Side-chain substitutions in a minibinder against a Pseudonocardia biotin/lipoyl-containing protein

The target is a biotin/lipoyl-containing protein from Pseudonocardia: MAETPIRMPKLSMTMEEGEFADWLVAPGDTVTKGTPLAVVLTDKVEMEIESEVTGTVTRLTAAEGDVVPVGGPLGYVDATDEDGLGDLDDLLS

The starting binder is: SEKALMKAGVEVLKKNGMPLQPAAWVMEILQDEFSEKEVKEILELYSKELADLVAENWSDDEKEQPKDAAFIANKIKEKYLKENQ

The predicted pose of the binder on its target:
């Protein structure tokens, strides 16, 4: 399983954790870089987390009200490895 | 509100090319130091300059990034106070 975790970003310089508020996507959804995925909260900010990759959402592990440490996983995307270019290029002869 | 200003300011800074993390951290410093009205003025006058400063100064080393945010915010704070008193 080559899943890329969606991680809680550090939205404040002193932030150690954030509250997960809502998913904007569902498992099976195709996303691209910049697609809004989720809403998270801190005492300073409410922000939409955007996808850093292109791929398919596979798992949503965080739920509304969960407190997640910075860097902790919220969910997973099966990223398309277009930047890697290895095995795909070999197949496209 | 304070959260609404954070969100709006981050959007303005991102429109000028600033990535999300530096935008959020710079806004955090500005909102800690200035009133809502003053922060809006700073964004109106200096949002492009803030984005340029991030592009020039934001380290790849994560341990240095809090100092970068403080440096950038302080440069604009000094300019704002000097030019707008």
């Amino acid at each position: 399983m080559a899943e890329t975790p969606i991680r809680m970003p550090k939205l404040s310089m002193t932030m150690e954790e954030g509250e997960f508020a809502d998913w904007l996507v569902a498992p099976g959804d195709t996303v691209t870089k910049g697609t809004p995925l989720a809403v998270v909260l801190t005492d300073k900010v409410e922000m939409e987390i955007e996808s850093e990759v292109t791929g398919t959402v596979t798992r949503l592990t965080a739920a509304e009200g969960d407190v997640v440490p910075v860097g902790g996983p919220l969910g997973y995307v099966d990223a398309t490895d277009e930047d890697g270019l290895g095995d795909l290029d070999d197949l496209l002869s | 509100s304070e959260k609404a200003l954070m969100k709006a300011g981050v959007e303005v800074l991102k429109k000028n090319g600033m990535p999300l993390q530096p935008a959020a951290w710079v806004m955090e410093i500005l909102q800690d130091e200035f009133s809502e009205k003053e922060v809006k003025e700073i964004l109106e006058l200096y949002s492009k300059e803030l984005a340029d400063l991030v592009a020039e100064n934001w380290s790849d080393d994560e341990k240095e990034q809090p100092k970068d945010a403080a440096f950038i915010a302080n440069k604009i704070k000094e300019k704002y106070l000097k030019e707008n008193q």

All structures and binding effects here are computed predictions, and experiments might show otherwise.

1. What is the expected effect of p.Gln21Arg on binding? It is expected to diminish binding. Binder Gln21, in helix 2, only grazes target Lys10, and with arginine the candidate has no reliable placement. Repulsion between the two positive side chains is a possible cause.

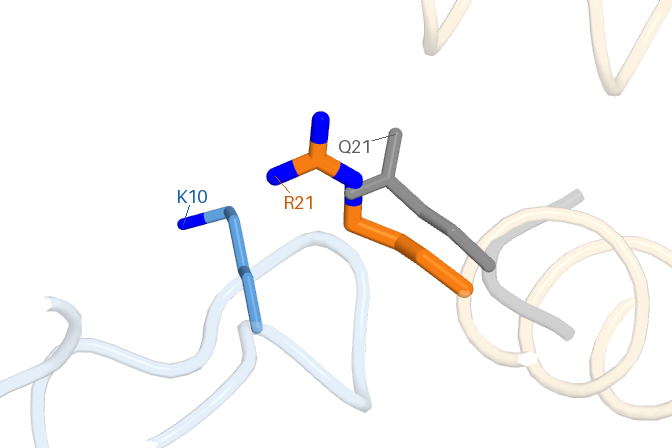
The p.Gln21Arg substitution beside target Lys10, with the old side chain gray, the new one orange and the target blue. Here and below, any dashes link polar atoms that lie close in one sampled model; only those that persist from model to model count as bonds in the text.

2. Is predicted binding diminished in the candidate with p.Val10Ile and p.Trp25Phe? No, it is enhanced, and both enter the parent sequence, the best design so far. In helix 1, Ile10 rests against target Met47 as valine did. In helix 2, Phe25 keeps tryptophan's packing against target Lys10, Ser12 and Met13, but gives up the hydrogen bond to the Lys10 backbone and, in this model, the Leu11 contact. Binder Glu28 now reaches target Lys44, and binder Pro66 reaches target Met13. The surfaces may fit more closely, though neither substitution can be credited alone.

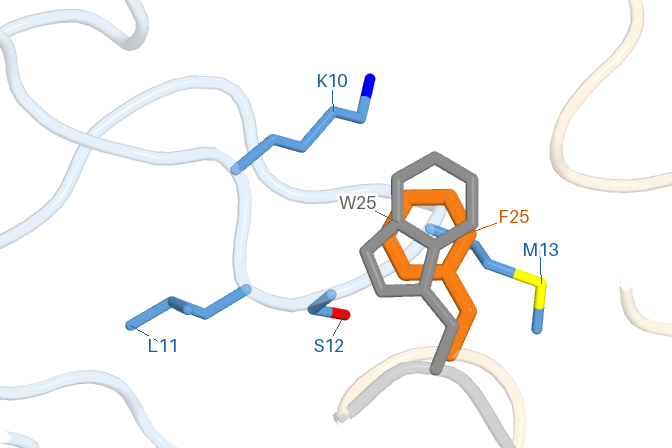
The p.Trp25Phe substitution with target Lys10, Leu11, Ser12 and Met13.

3. Would p.Lys7Asp with p.Phe25Tyr likely compromise the binder's hold on the target? Yes, the predicted hold is much weaker. In the parent sequence, Lys7 of helix 1 brushes target Val45, Glu46 and Met47, while Phe25 lies against the target's Lys10 to Met13 loop. The candidate cannot be placed reliably. Aspartate might repel Glu46, or tyrosine's hydroxyl might be costly to bury.

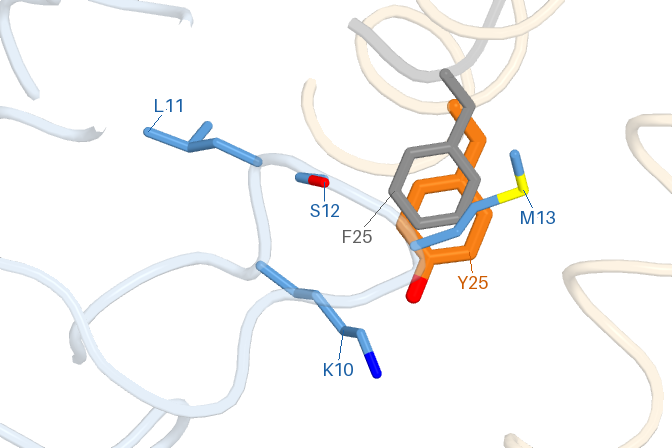
The p.Phe25Tyr substitution with target Lys10 through Met13.

4. True or false: p.Lys14Phe with p.Phe25Tyr would cost the binder some binding. True, a large loss is predicted. No dependable complex emerges, and phenylalanine cannot reproduce the salt bridge from Lys14, in helix 1, to target Glu50. Tyr25 is again suspect, but its effect is not isolated.

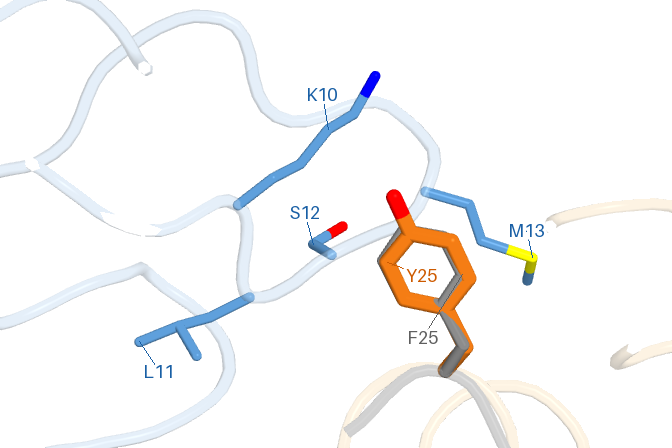
Target Lys10 through Met13 around p.Phe25Tyr.

5. Does p.Phe25Ile make this a weaker binder? Yes, it is predicted to be far weaker. Ile25 still meets target Ser12 and Met13 but loses Lys10. Binder Lys3 also parts from target Asp43, and binder Pro66 from target Met13. A short, branched side chain probably covers this loop less well than a flat ring.

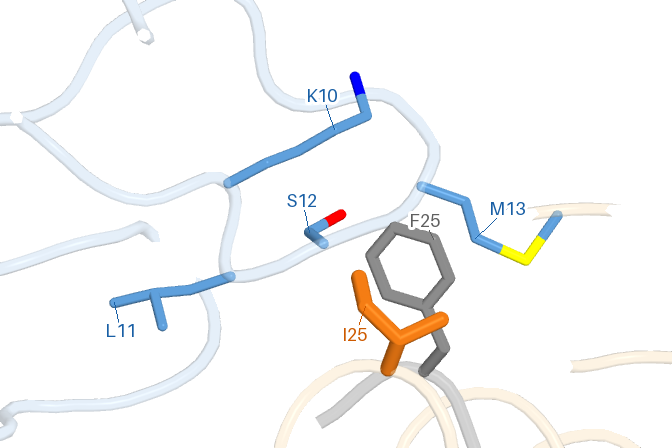
The p.Phe25Ile substitution with target Lys10 through Met13.

6. What effect is p.Glu28Trp expected to have on binding? It is expected to diminish binding greatly. Binder Glu28, in helix 2, hydrogen-bonds to target Ser12 and the Met13 backbone, and lies against both residues and target Lys44. The candidate finds no convincing position, plausibly because a bulky indole cannot accept hydrogen bonds as a carboxylate does.

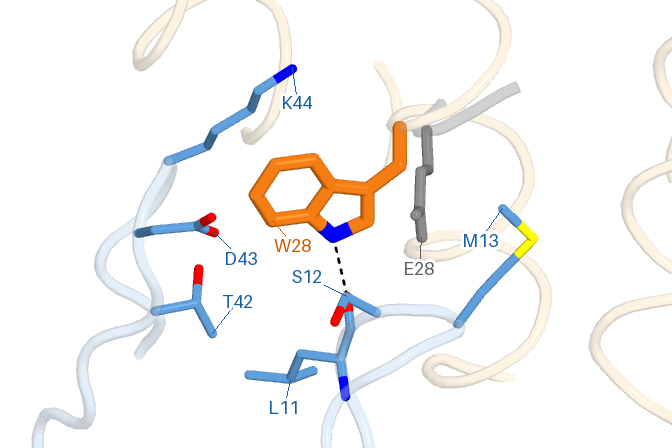
The p.Glu28Trp substitution with target residues including Ser12, Met13 and Lys44.

7. Is computed binding diminished in the p.Lys7Tyr candidate? No, it is enhanced, and Tyr7 joins the parent sequence. Where lysine only skimmed the target strand from Val45 to Met47, tyrosine settles against Met47. Aromatic rings pair well with methionine's polarizable sulfur, which may explain the gain.

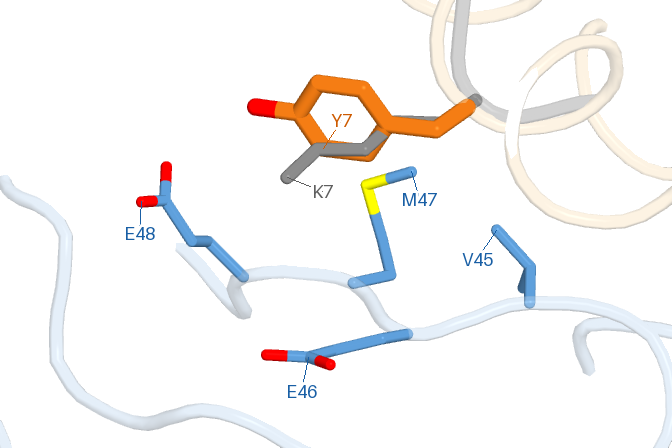
The p.Lys7Tyr substitution with target Val45, Glu46, Met47 and Glu48.

8. Would p.Glu11Trp with p.Glu28Arg likely loosen the binder's hold? Yes, severe loosening is predicted. Binder Glu11, in helix 1, scarcely reaches target Met47, whereas Glu28 hydrogen-bonds to the target loop. The candidate's placement is uncertain. Arginine probably forfeits those bonds and brings positive charge near target Lys44, although Trp11 may also contribute.

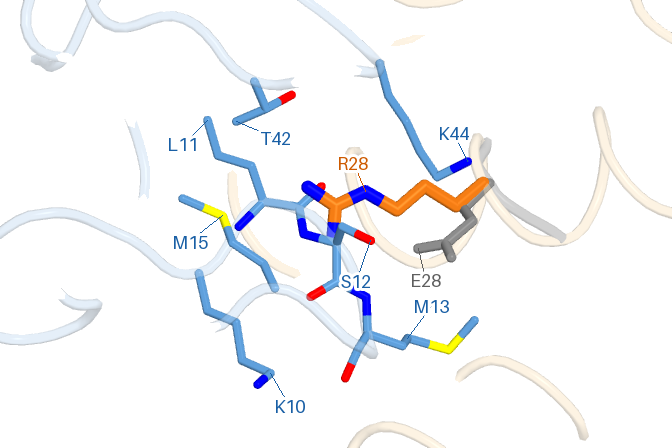
The p.Glu28Arg substitution, overlaid on the earlier design's pose, with target residues including Ser12, Met13 and Lys44.

9. True or false: p.Ile10Met would sacrifice some binding. True, and the computed loss is large. Both side chains contact target Met47, so the contacts do not explain the result. Isoleucine's more rigid, branched shape may suit the space better than flexible methionine.

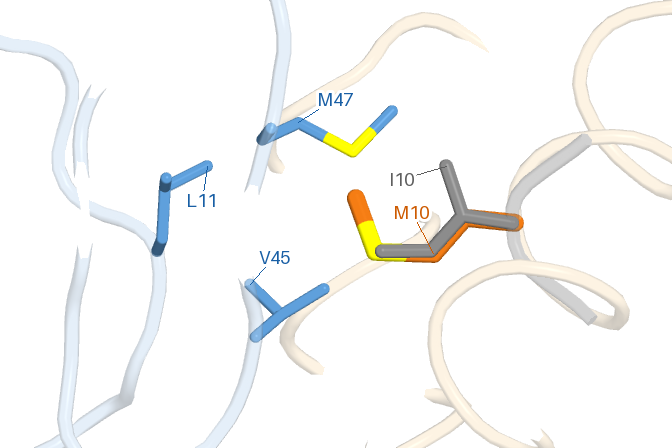
The p.Ile10Met substitution with target Leu11, Val45 and Met47.

10. Does p.Met6Tyr weaken the binder? Yes, modelled binding is far weaker. Binder Met6, in helix 1, nestles against target Lys44 and Val45, and the tyrosine candidate yields no trustworthy arrangement. A rigid ring may not fit where methionine can bend.

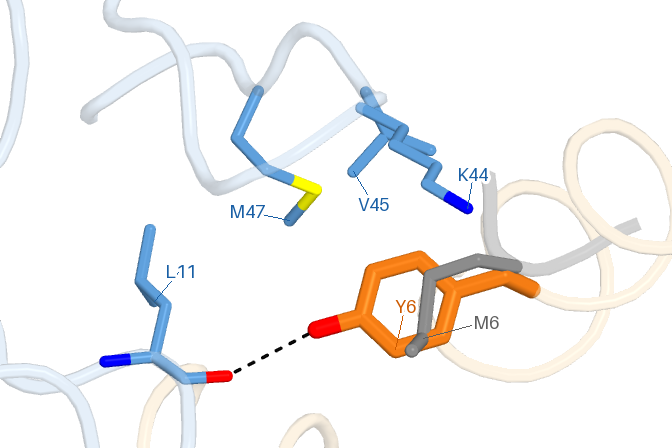
The p.Met6Tyr substitution with target Leu11, Lys44, Val45 and Met47.

11. What is the expected effect of p.Ile10Met with p.Phe25Leu? Binding is expected to fall sharply. Binder residue 10 shifts from target Met47 to Val45, while Leu25 keeps the ring's contacts with target Lys10 through Met13. Binder Tyr7 and Gln21 gain hydrogen bonds to the backbones of target Glu46 and Lys10, respectively, and Glu28 gains a salt bridge to target Lys44. However, binder Lys3 loses target Thr42 and Asp43, and binder Met6 loses Lys44. The new polar contacts apparently do not compensate. Since Met10 is harmful alone, leucine's share is unclear.

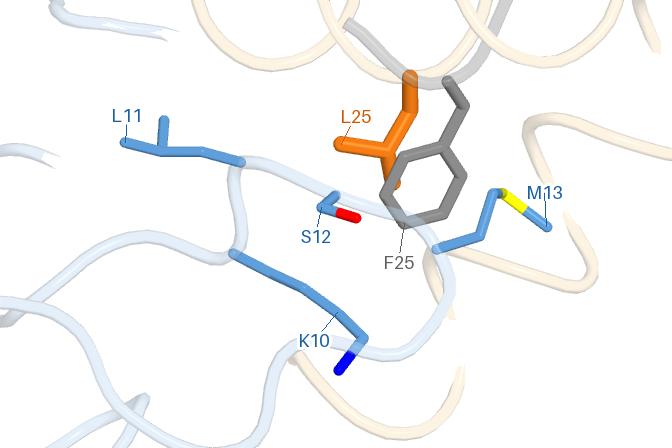
The p.Phe25Leu substitution with target Lys10 through Met13.

12. Is predicted binding diminished with p.Phe25Tyr and p.Glu28Asp? Yes, greatly. Tyr25 stays against the target loop but loses Leu11. Asp28 forms a salt bridge with target Lys44, yet lacks glutamate's hydrogen bonds to target Ser12 and Met13. Aspartate is one methylene shorter, suggesting that reach matters as well as charge, though Tyr25 may share the blame.

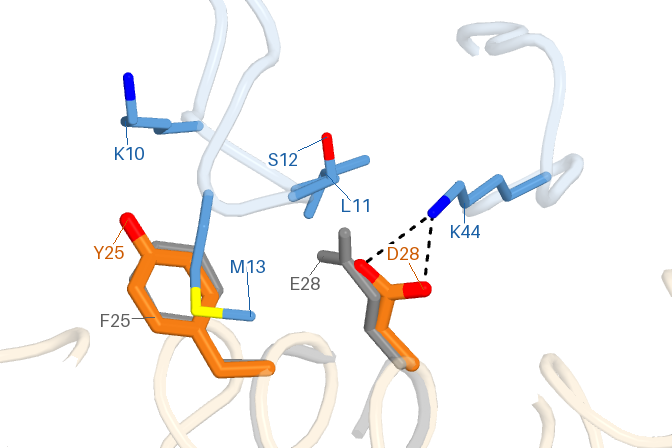
The p.Glu28Asp and p.Phe25Tyr substitutions with target Lys10 through Met13 and Lys44.

13. Would p.Glu28His likely compromise the hold on the target? Yes, the modelled hold is much poorer. No clear bound arrangement emerges. Histidine can form hydrogen bonds, but its mostly neutral ring probably cannot match glutamate's geometry at target Ser12 and Met13.

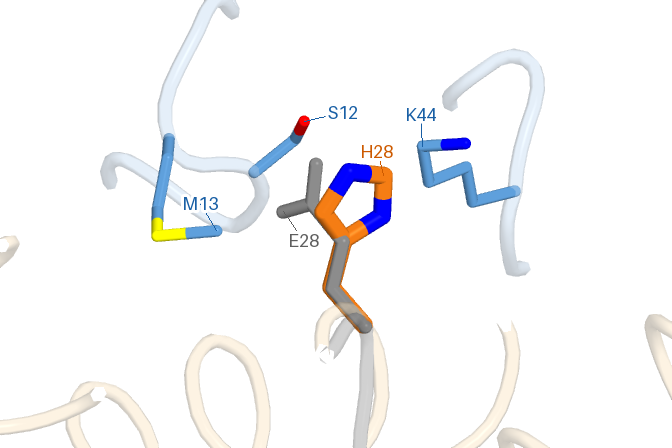
The p.Glu28His substitution, overlaid on the earlier design's pose, with target Ser12, Met13 and Lys44.

14. True or false: p.Glu28Ile would cost the binder some binding. True, a large loss is expected. The candidate has no dependable placement. Isoleucine's hydrocarbon side chain offers target Ser12 and the Met13 backbone no hydrogen-bond partner, and nonpolar surface seems a poor replacement.

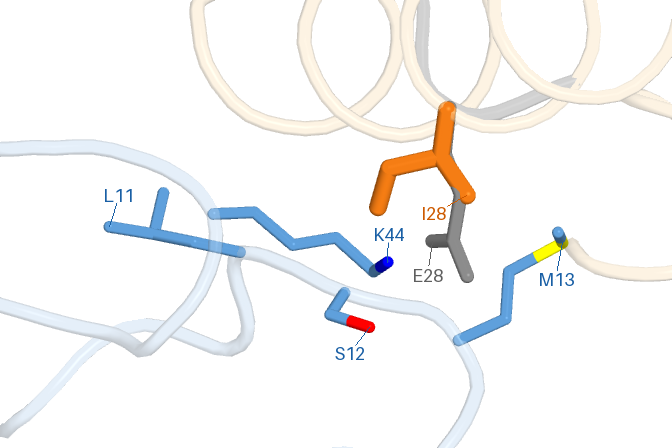
The p.Glu28Ile substitution with target Leu11, Ser12, Met13 and Lys44.

15. Does p.Tyr7Trp make this a weaker binder? Yes, it is predicted to be weaker. Either ring lies against target Met47, so the contacts leave the difference unexplained. The larger indole may sit less comfortably along the strand.

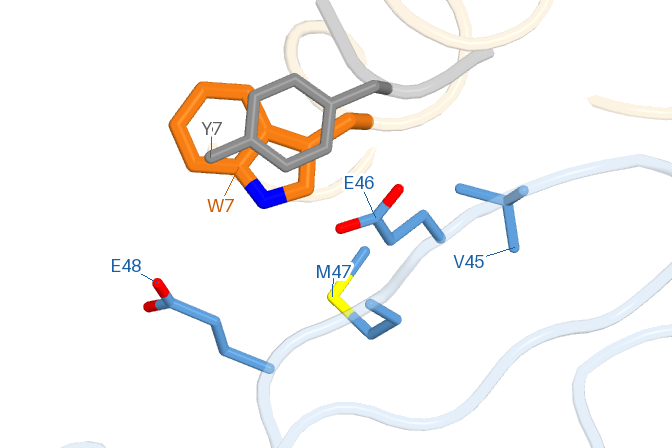
The p.Tyr7Trp substitution with target Val45 through Glu48.

16. How are p.Tyr7Lys and p.Leu20Phe together expected to affect binding? They are expected to diminish it greatly. The first undoes the favorable tyrosine at target Met47. The second enlarges a helix 2 side chain that already meets target Leu11 and Met47. The candidate cannot be positioned with confidence, and crowding by Phe20 is possible but not isolated.

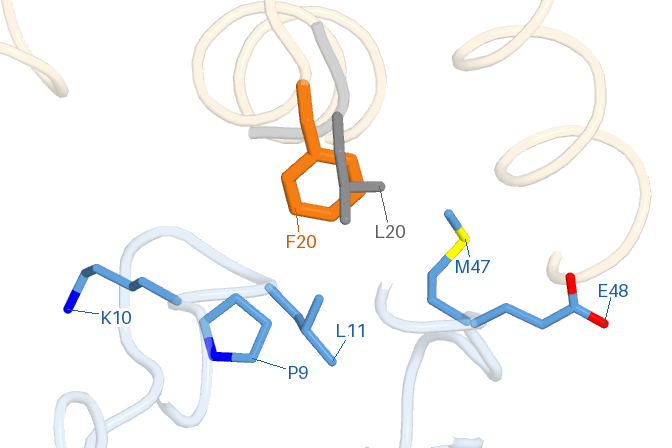
The p.Leu20Phe substitution with target residues including Pro9, Leu11 and Met47.

17. Is modelled binding diminished with p.Met6Arg and p.Ala24Asn? Yes, by a wide margin. In the parent sequence, Met6 meets target Lys44 and Val45, and Ala24 of helix 2 meets target Leu11. The candidate gives no reliable complex. Arginine may repel Lys44, and asparagine may push a polar group against Leu11; either could be responsible.

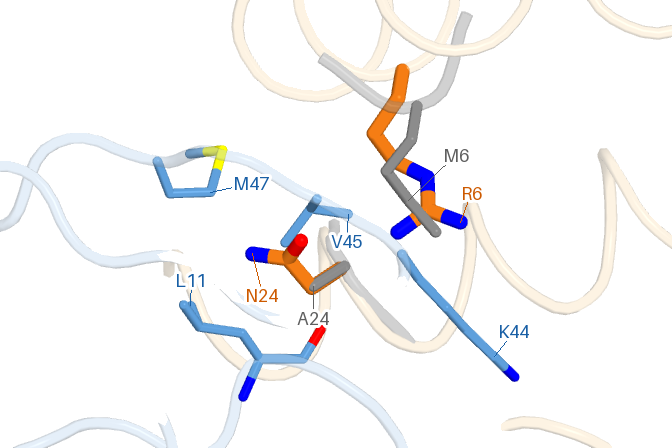
The p.Met6Arg and p.Ala24Asn substitutions with target Leu11, Lys44, Val45 and Met47.

18. Would p.Glu28Pro likely loosen the binder's grip? Yes, a much looser grip is predicted. The bound position becomes uncertain. Proline cannot make glutamate's hydrogen bonds to target Ser12 and Met13 and, lacking a backbone amide hydrogen, may also distort helix 2.

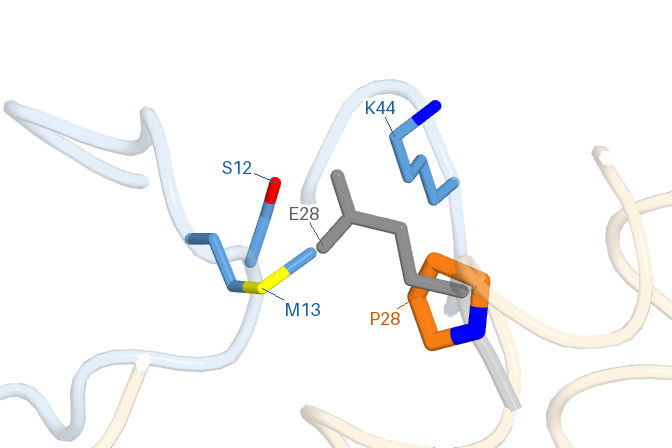
The p.Glu28Pro substitution, overlaid on the earlier design's pose, with target Ser12, Met13 and Lys44.

19. True or false: p.Glu44Ser would cost the binder some binding. False; it is predicted to gain binding, and Ser44 enters the parent sequence. Neither side chain at this helix 3 position touches the target consistently, so the contacts offer no explanation. An indirect effect on the binder's fold or charge is possible.

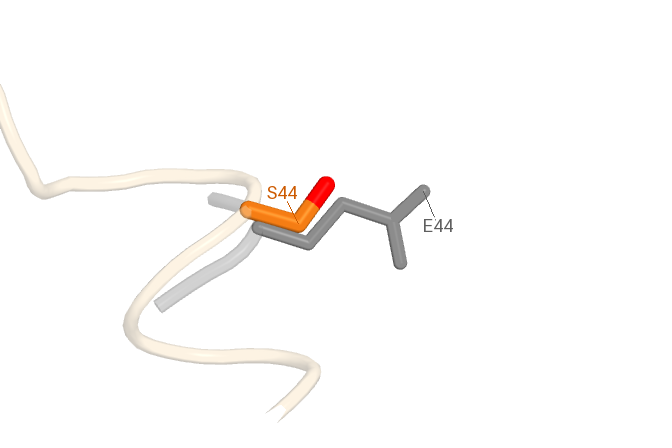
The p.Glu44Ser substitution, with no target residue near enough to draw.

The best design overall carries p.Lys7Tyr, p.Val10Ile, p.Trp25Phe and p.Glu44Ser. It has a confidently modelled interface and is predicted to bind far better than the starting binder.

Its sequence is: SEKALMYAGIEVLKKNGMPLQPAAFVMEILQDEFSEKEVKEILSLYSKELADLVAENWSDDEKEQPKDAAFIANKIKEKYLKENQ

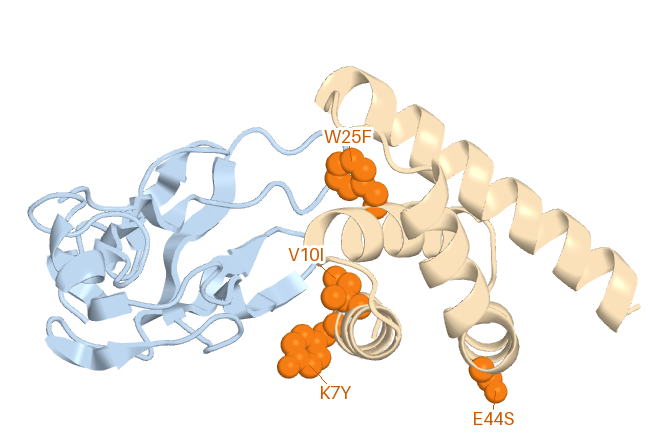
The final complex, with the target pale blue, the binder pale orange and the substituted side chains as orange spheres.

The predictions favor closely fitted nonpolar packing around target Met47 and Leu11. On the binder, that means tyrosine over lysine or tryptophan at 7, isoleucine over methionine at 10, and retention of Leu20 and Ala24, although those two are changed only alongside other substitutions. Binder Lys3 and flexible Met6 cover target Asp43 to Val45, and binder Lys14 supplies a positive partner for target Glu50.

At the target's Lys10 to Met13 loop, the predictions favor a ring at binder position 25, with phenylalanine in the best design, and most consistently glutamate at 28, whose carboxylate reaches Ser12 and the Met13 backbone. Binder Ile29 and Pro66 add nonpolar packing against Met13, and serine is preferred to glutamate at binder position 44, away from the interface. The predictions argue against every tested replacement of Glu28, arginine at 21, isoleucine at 25 and tyrosine at 6, and against assuming that a larger side chain improves an existing contact.